# Tuning a nanobody against Cas1

Cas1 is a bacterial CRISPR-associated endonuclease that helps insert fragments of foreign DNA into CRISPR arrays. The site studied here combined β-strands bearing aromatic and aliphatic side chains with neighboring loops that offered further hydrophobic surface, backbone groups and charges.

Target sequence, possibly only part of the protein: MEKSIYIFSDGELRRKGNTLYFEGPAGRKYVPVENVRELLIFGEVTINKKLLDFCSQQEILLHFFNPDYALEN

Starting nanobody: QVQLQESGGGLVQPGGSLRLSCIASGRSLNDYALGWFRQVPGKERTFVSGIVWSNGKTYYVNSVKGRFTISRDRAKNTVYLQMNSLKPEDTAVYYCAALSDVSLYNYWGQGTQVTVSS

Predicted complex (target, then binder):
């Protein structure tokens, strides 16, 4: 119950039924949520309320990080 | 399989500097982010800084921004953490990690102790 998942790609995190999928440049990836405590999200990731409600129900924490903007300039 | 070897830890006075190194081997890093985590006894391992290998984007936890700098040397498959203006609260075991995108398949080094004390 103590695992973390890291998301570095840009895309969309979606709920489908009782599962999560990440849709990004490489297509759709299943997000394994069994024994997952948190997602650390570094990419530009779109989420909606259905996803937030699911993560709340599953007690999965979402952490969002911004890149170092010095690289963009 | 990615194998990670940390080095560069030690004892330093407050305000001092250390540079951690992590050499990766076993496979191409292009599908990974390499990062540093730290752990204080009795607490969970926490994210410190990371760099996405393919594009060089960097990320920092707020408590280290402006003091720590992550960088990579692609020819040597090495990631560095330059730690400046060290504080006693930075004392921890620092772990190098190779993190898979949207996956549980991550690789960890054995850790290097950093101690900041008078």
């Amino acid at each position: 119950m103590e695992k973390s998942i890291y998301i570095f790609s840009d895309g969309e995190l979606r709920r489908k039924g009782n599962t999560l999928y990440f849709e990004g440049p490489a297509g759709r990836k299943y997000v394994p949520v069994e024994n997952v405590r948190e997602l650390l999200i570094f990419g530009e990731v779109t989420i909606n309320k259905k996803l937030l409600d699911f993560c709340s129900q599953q007690e999965i924490l979402l952490h969002f990080f911004n890149p170092d903007y010095a690289l963009e300039n | 399989q990615v194998q990670l070897q940390e080095s560069g830890g030690g004892l330093v006075q407050p305000g001092g500097s250390l540079r951690l190194s992590c050499i990766a081997s076993g496979r191409s890093l292009n599908d990974y982010a390499l990062g540093w985590f730290r752990q204080v006894p009795g607490k969970e391992r926490t994210f410190v800084s990371g760099i996405v290998w393919s594009n060089g984007k960097t990320y920092y936890v707020n408590s280290v921004k402006g003091r720590f700098t992550i960088s990579r040397d692609r020819a040597k498959n090495t990631v560095y953490l330059q730690m400046n203006s060290l504080k006693p609260e930075d004392t921890a075991v620092y772990y190098c990690a190779a993190l898979s995108d949207v996956s549980l398949y991550n690789y960890w080094g054995q850790g290097t102790q950093v101690t900041v004390s008078s």

Residues are numbered sequentially along each chain, without an antibody numbering scheme. All structures were computer predictions, and each outcome came from evaluating the modelled interface rather than from measurement. Every round mutated the running best nanobody, initially the starting design, within its three binding loops, CDR1 to CDR3.

## Round 1: K57R, Y59L, S103N

In CDR2, K57 had no consistent partner, while Y59 hydrogen-bonded to the backbone of target F42 and lay against target F42, F65, N66 and P67. In CDR3, S103 only grazed target S4 to Y6.

Predicted affinity fell. R57 formed a salt bridge with target D10, and N103 bonded to the target backbone, but the pose shifted and L59 lost the hydrogen bond along with target F65 and N66. Losing the tyrosine may have outweighed the additions.

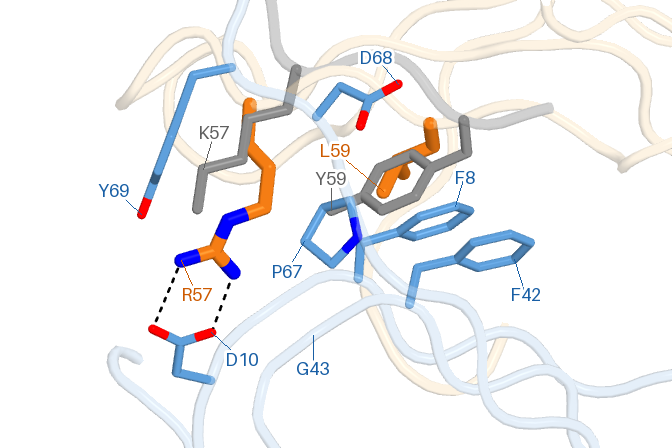
Y59L and K57R near target F8, D10, F42 and P67, with old side chains in gray, new ones in orange and target residues in blue. Dashes in these pictures mark polar contacts in a single prediction; the text follows the consensus of the predictions, so the two can differ.

## Round 2: K57R, S100K, N106Y

The unengaged K57 was mutated again, alongside two CDR3 residues: S100, which skimmed target Y6, and N106, which rested against it.

This variant was expected to be a weaker binder. R57 again paired with target D10 and K100 stayed peripheral, but Y106 left target Y6. That loss was a plausible cause, though it was not isolated.

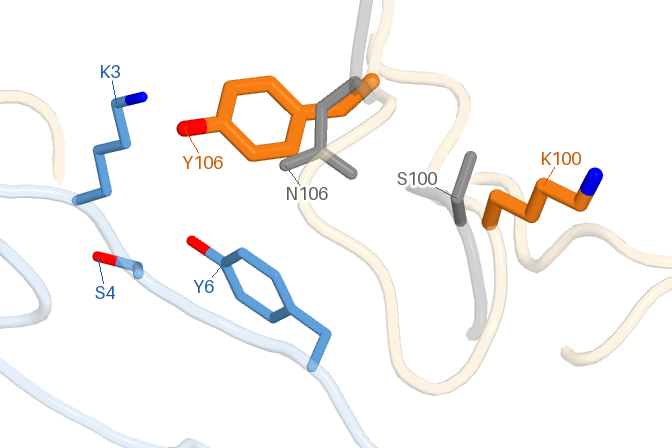
N106Y and S100K beside target K3, S4 and Y6.

## Round 3: S103W

A single mutation put tryptophan in place of CDR3's S103, which had lightly brushed target S4, I5 and Y6.

Predicted binding was weaker. W103 leaned on target K29 and Y30 instead. The contacts did not explain the decline, although so large a ring may have suited the loop poorly.

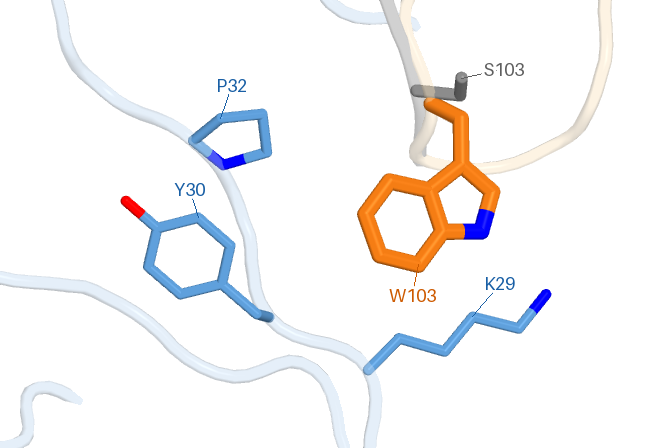
S103W with target K29, Y30 and P32.

## Round 4: T58N, Y59T, N106Q

In CDR2, T58 shared a main-chain hydrogen bond with target D68, and Y59 covered the patch around target F42 and F65. CDR3's N106 contacted target Y6.

Predicted affinity fell sharply. Neither N58 nor T59 held a stable contact, and Q106 switched to the backbone of target S4. Threonine cannot span the surface a tyrosine covers, so CDR2 probably lost an anchor.

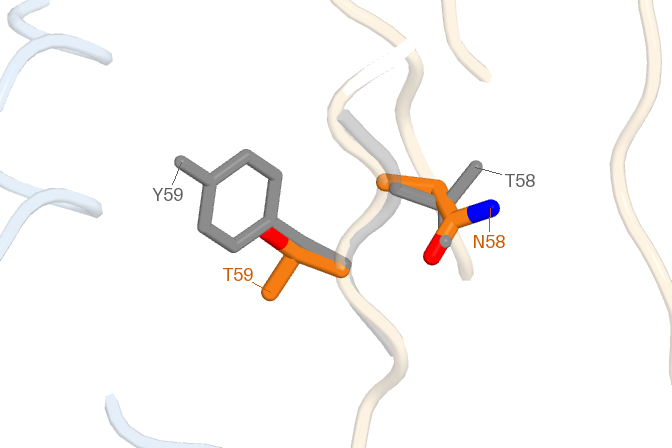
Y59T and T58N, with the old binder laid onto the new pose and no target residue near enough to draw.

## Round 5: A33D, Y59L, D101E

CDR1's A33 touched target F8, and Y59 occupied the target F42 patch. CDR3's D101 hydrogen-bonded to the backbone of target F8 and S9 and to the serine's side chain.

The result was weaker predicted binding. E101 preserved those bonds and D33 bonded to the target F8 backbone, but L59 contacted only target F8. The pose moved, breaking main-chain bonds from T58 to target D68 and V102 to target Y6. Both designs containing Y59L had shifted, suggesting that the tyrosine helped set the pose.

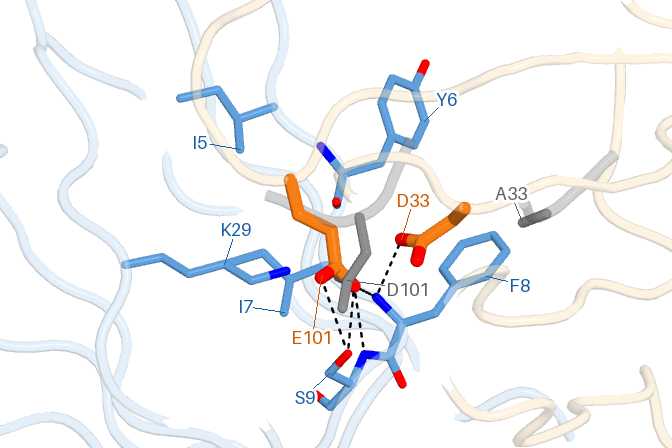
D101E and A33D near target I5 to S9 and K29.

## Round 6: N55D, K57R, T58I

All three mutations lay in CDR2, where N55 and K57 lacked lasting contacts and T58 was linked through its backbone to target D68.

Predicted affinity rose, and this became the running best. D55 remained free, R57 hydrogen-bonded to the backbone of target F8, and I58 kept the main-chain link, although the binder's L99 lost touch with target F8. Arginine's reach may have helped, as may isoleucine's preference for an extended backbone; their contributions were not separated.

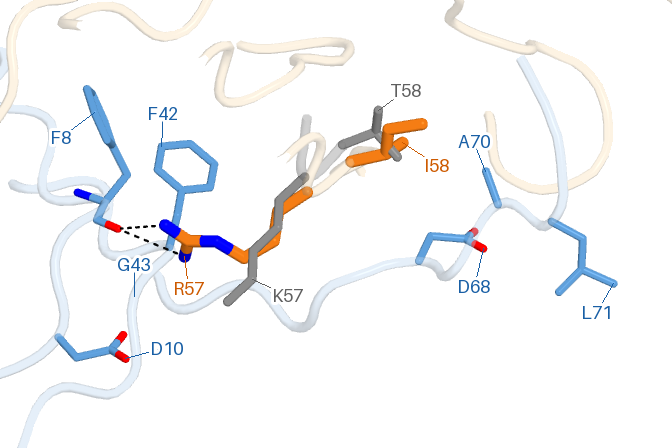
T58I and K57R with target F8, D10, F42 and D68.

## Round 7: D55N, R57K, D101Q

Two CDR2 reversions replaced the free D55 and the R57 bonded to target F8. The third mutation removed the charge of D101, CDR3's link to target F8 and S9.

Predicted binding was much weaker. K57 paired with target D10 and Q101 still bonded to target F8 and S9, but further along CDR3, L104 lost target K3 and I5, and N106 lost target Y6. The longer glutamine may have reseated the loop, though the reversions could also have contributed.

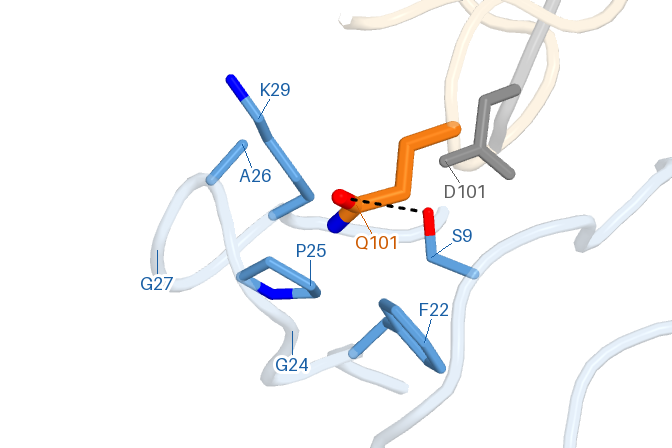
D101Q among target S9, F22 and K29.

## Round 8: A33L

In CDR1, A33 offered only a methyl group to target F8, and leucine extended that side chain.

The mutant was expected to be a stronger binder and became the running best. L33 reached both target F8 and F42, while the binder's R72 gained a salt bridge with target E72. Leucine probably filled space beside the two rings, burying more hydrophobic surface.

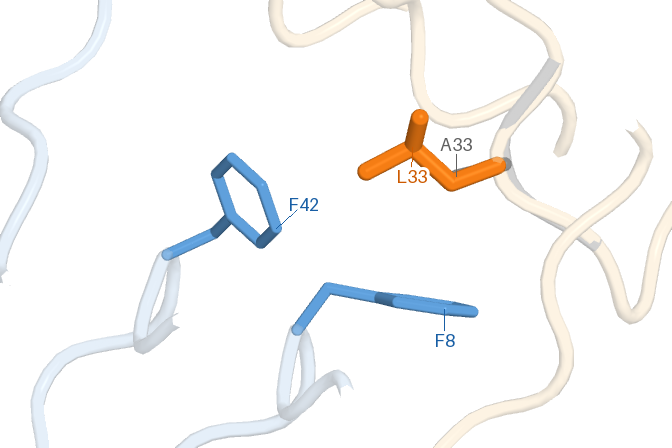
A33L beside target F8 and F42.

## Round 9: L33F, V52L, D101W

L33 spanned target F8 and F42, and CDR2's V52 also met target F8. D101 now had a salt bridge to target K29 besides its bonds to target F8 and S9.

A large fall in predicted affinity followed. F33 and L52 contacted only target F8. W101 lay against target S9, F22 and K29 and kept a main-chain bond to target F8, but gave up the serine bonds and salt bridge. Bulk seemed a poor substitute for aspartate's polar interactions.

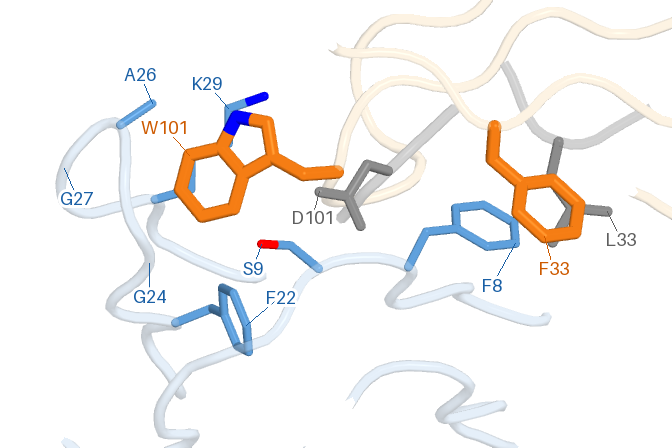
D101W and L33F with target F8, S9, F22, K29 and F42.

## Round 10: V52Y, G56H, I58M

Within CDR2, V52 rested on target F8, G56 just reached target E72, and I58 touched that glutamate while bonding to target D68.

The design was expected to be a far weaker binder. Y52 stayed on target F8, H56 made glancing contacts, and M58 kept the backbone bond while spreading over target D68 to A70. The binder's R57 and R72 lost their bonds to target F8 and E72, respectively. Larger side chains, or the loss of glycine's flexibility, may have strained the loop.

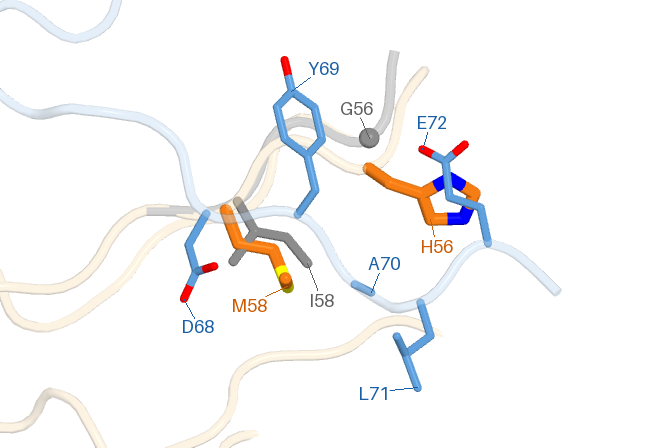
I58M and G56H along target D68 to E72.

## Round 11: D55N

CDR2's D55, which had no regular partner on Cas1, was returned to asparagine on its own.

Predicted affinity was essentially unchanged, and the running best kept D55. N55 was equally unengaged, and R57 lost its bond to target F8. Neither that bond nor the charge at position 55 appeared important, so this reversion probably did not account for round 7.

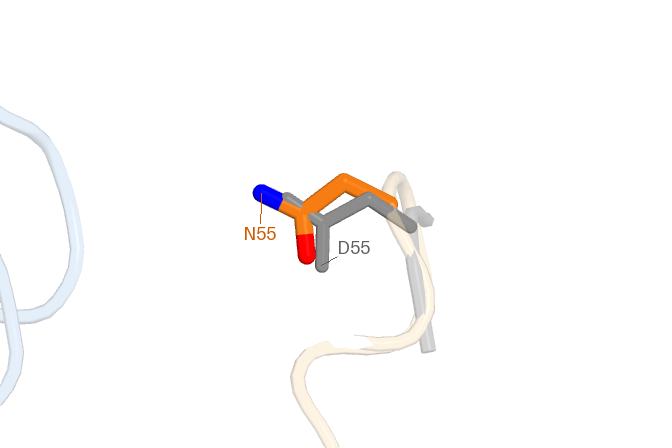
D55N, with no target residue close enough to show.

## Round 12: V52N, S100I, V102M

CDR2's V52 sat against target F8. In CDR3, S100 grazed target Y6 and F8, while V102 paired its backbone with target Y6 and nestled among target I7, F22 and K29.

Predicted binding was stronger, and all three mutations entered the running best. M102 retained valine's contacts and added target V31, whereas N52 and I100 hardly met Cas1. R57 traded target F8 for a salt bridge with target D10 and contact with P67. Methionine's longer reach into a hydrophobic patch was a likely contributor, but it was never tested alone.

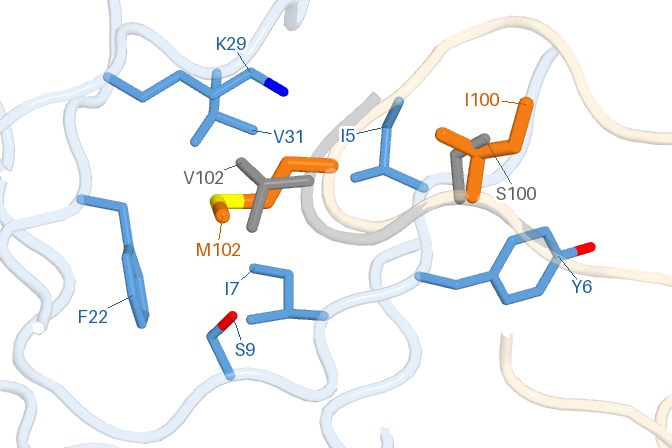
V102M and S100I near target Y6, I7, F22, K29 and V31.

## Round 13: L33F, I100Y, S103G

CDR1's L33 contacted target F8 and F42. In CDR3, I100 skirted target Y6 and F8, and S103 brushed target S4 and I5.

Predicted affinity fell. F33 kept both aromatic partners, and Y100 and G103 remained marginal, but L104 lost target K3 and I5, and N106 lost target Y6. Glycine may have loosened this stretch of CDR3, although either new ring could have shared the blame.

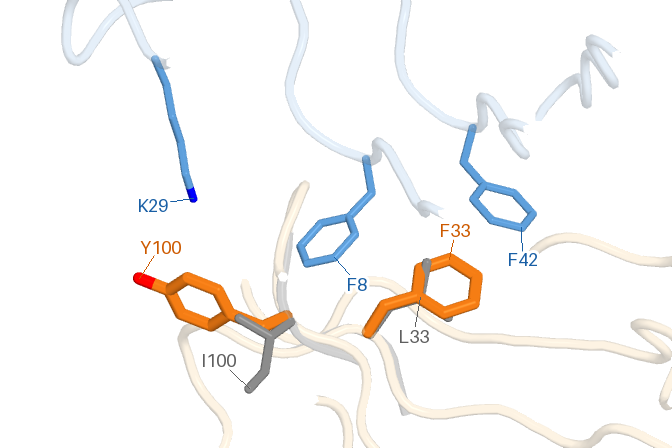
L33F and I100Y with target F8, K29 and F42.

## Round 14: N106M

CDR3's N106, lying against target Y6, exchanged its short amide for a longer, nonpolar side chain.

This left predicted binding weaker. M106 still met target Y6; elsewhere, N52 and R57 gained contacts while the binder's F47 lost target L40. These changes gave no clear explanation, but merely touching the tyrosine was apparently not enough.

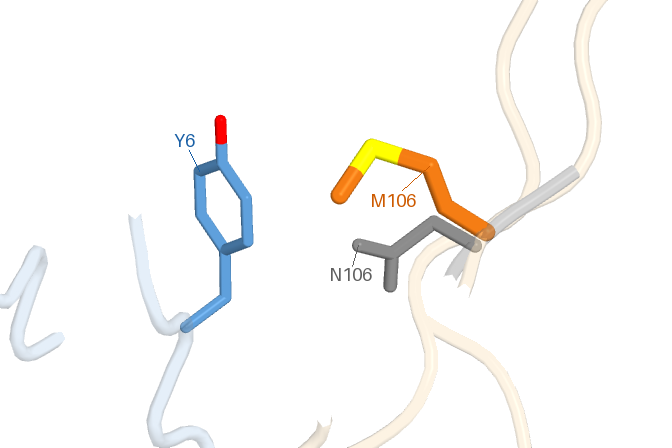
N106M next to target Y6.

## Round 15: L33P, S103D, L104G

L33 bridged target F8 and F42 from CDR1. In CDR3, S103 lay at the fringe of target S4 and I5, and L104 fitted against target K3, I5 and P32.

Predicted affinity fell steeply. P33 no longer reached target F42, D103 stayed peripheral, and G104 made only faint contact. Removing both leucines probably cost substantial hydrophobic burial, and proline and glycine may also have altered the loops.

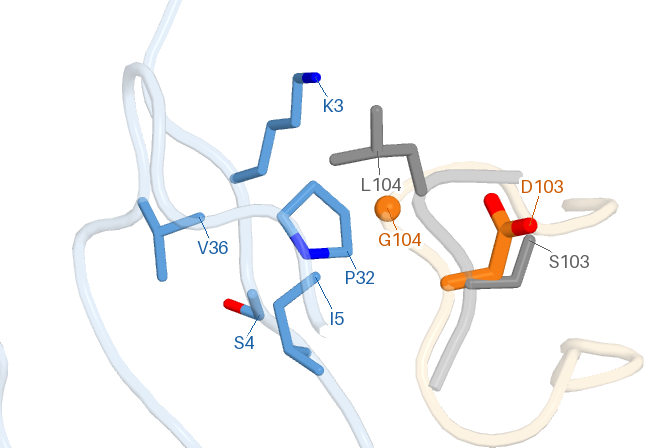
L104G and S103D near target K3, S4, I5 and P32.

## Round 16: R57L, L99I, N106G

CDR2's R57 paired with target D10 and leaned on target P67. CDR3's L99 and N106 both contacted target Y6.

This combination was expected to be a much weaker binder. L57 touched target P67 and Y69 but could not form a salt bridge, I99 kept target Y6, and G106 disengaged. The lost charge pair and reduced cover of the tyrosine were both plausible causes.

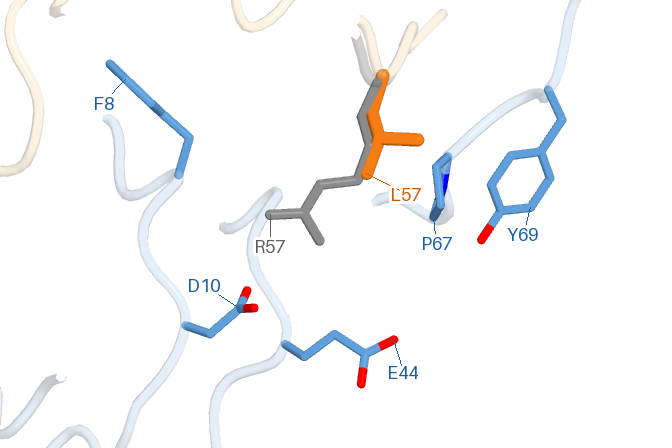
R57L with target D10, P67 and Y69.

## The final design

The round 12 design was the best overall, carrying A33L, V52N, N55D, K57R, T58I, S100I and V102M. Its interface was modelled with confidence, and its predicted binding was much stronger than that of the starting nanobody.

Final sequence: QVQLQESGGGLVQPGGSLRLSCIASGRSLNDYLLGWFRQVPGKERTFVSGINWSDGRIYYVNSVKGRFTISRDRAKNTVYLQMNSLKPEDTAVYYCAALIDMSLYNYWGQGTQVTVSS

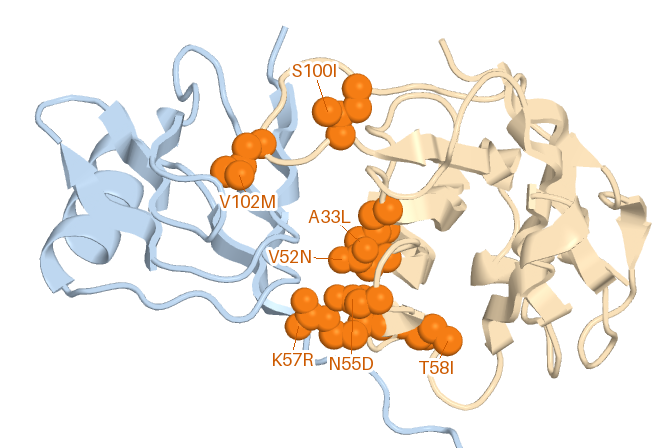
The final complex, with Cas1 in pale blue, the nanobody in pale orange and side chains that differ from the start as orange spheres.

## What Cas1 wants from a binder

The predictions favored aliphatic side chains on the target's hydrophobic patches: L33 on target F8 and F42, M102 among target I7, F22 and V31, L104 against target I5 and P32, and L99 on target Y6. Only the gain from L33 was isolated. The framework aromatics F37 and F47, never mutated, also covered target Y6 and the F42 patch.

The favored polar contacts came from tyrosine at binder position 59, combining a broad ring with a bond to the target backbone, and a short aspartate at 101 beside target F8 and S9. Binder positions 58 and 102 paired their backbones with target D68 and Y6. R57 suited target D10, although that salt bridge also appeared in designs predicted to be weaker, and N106 was preferred to every replacement tried.

The predictions argued against tryptophan at binder position 103 and methionine at 106. On evidence from combined mutations, they also disfavored shrinking Y59 or L104, enlarging D101, and crowding CDR2 with bulky residues.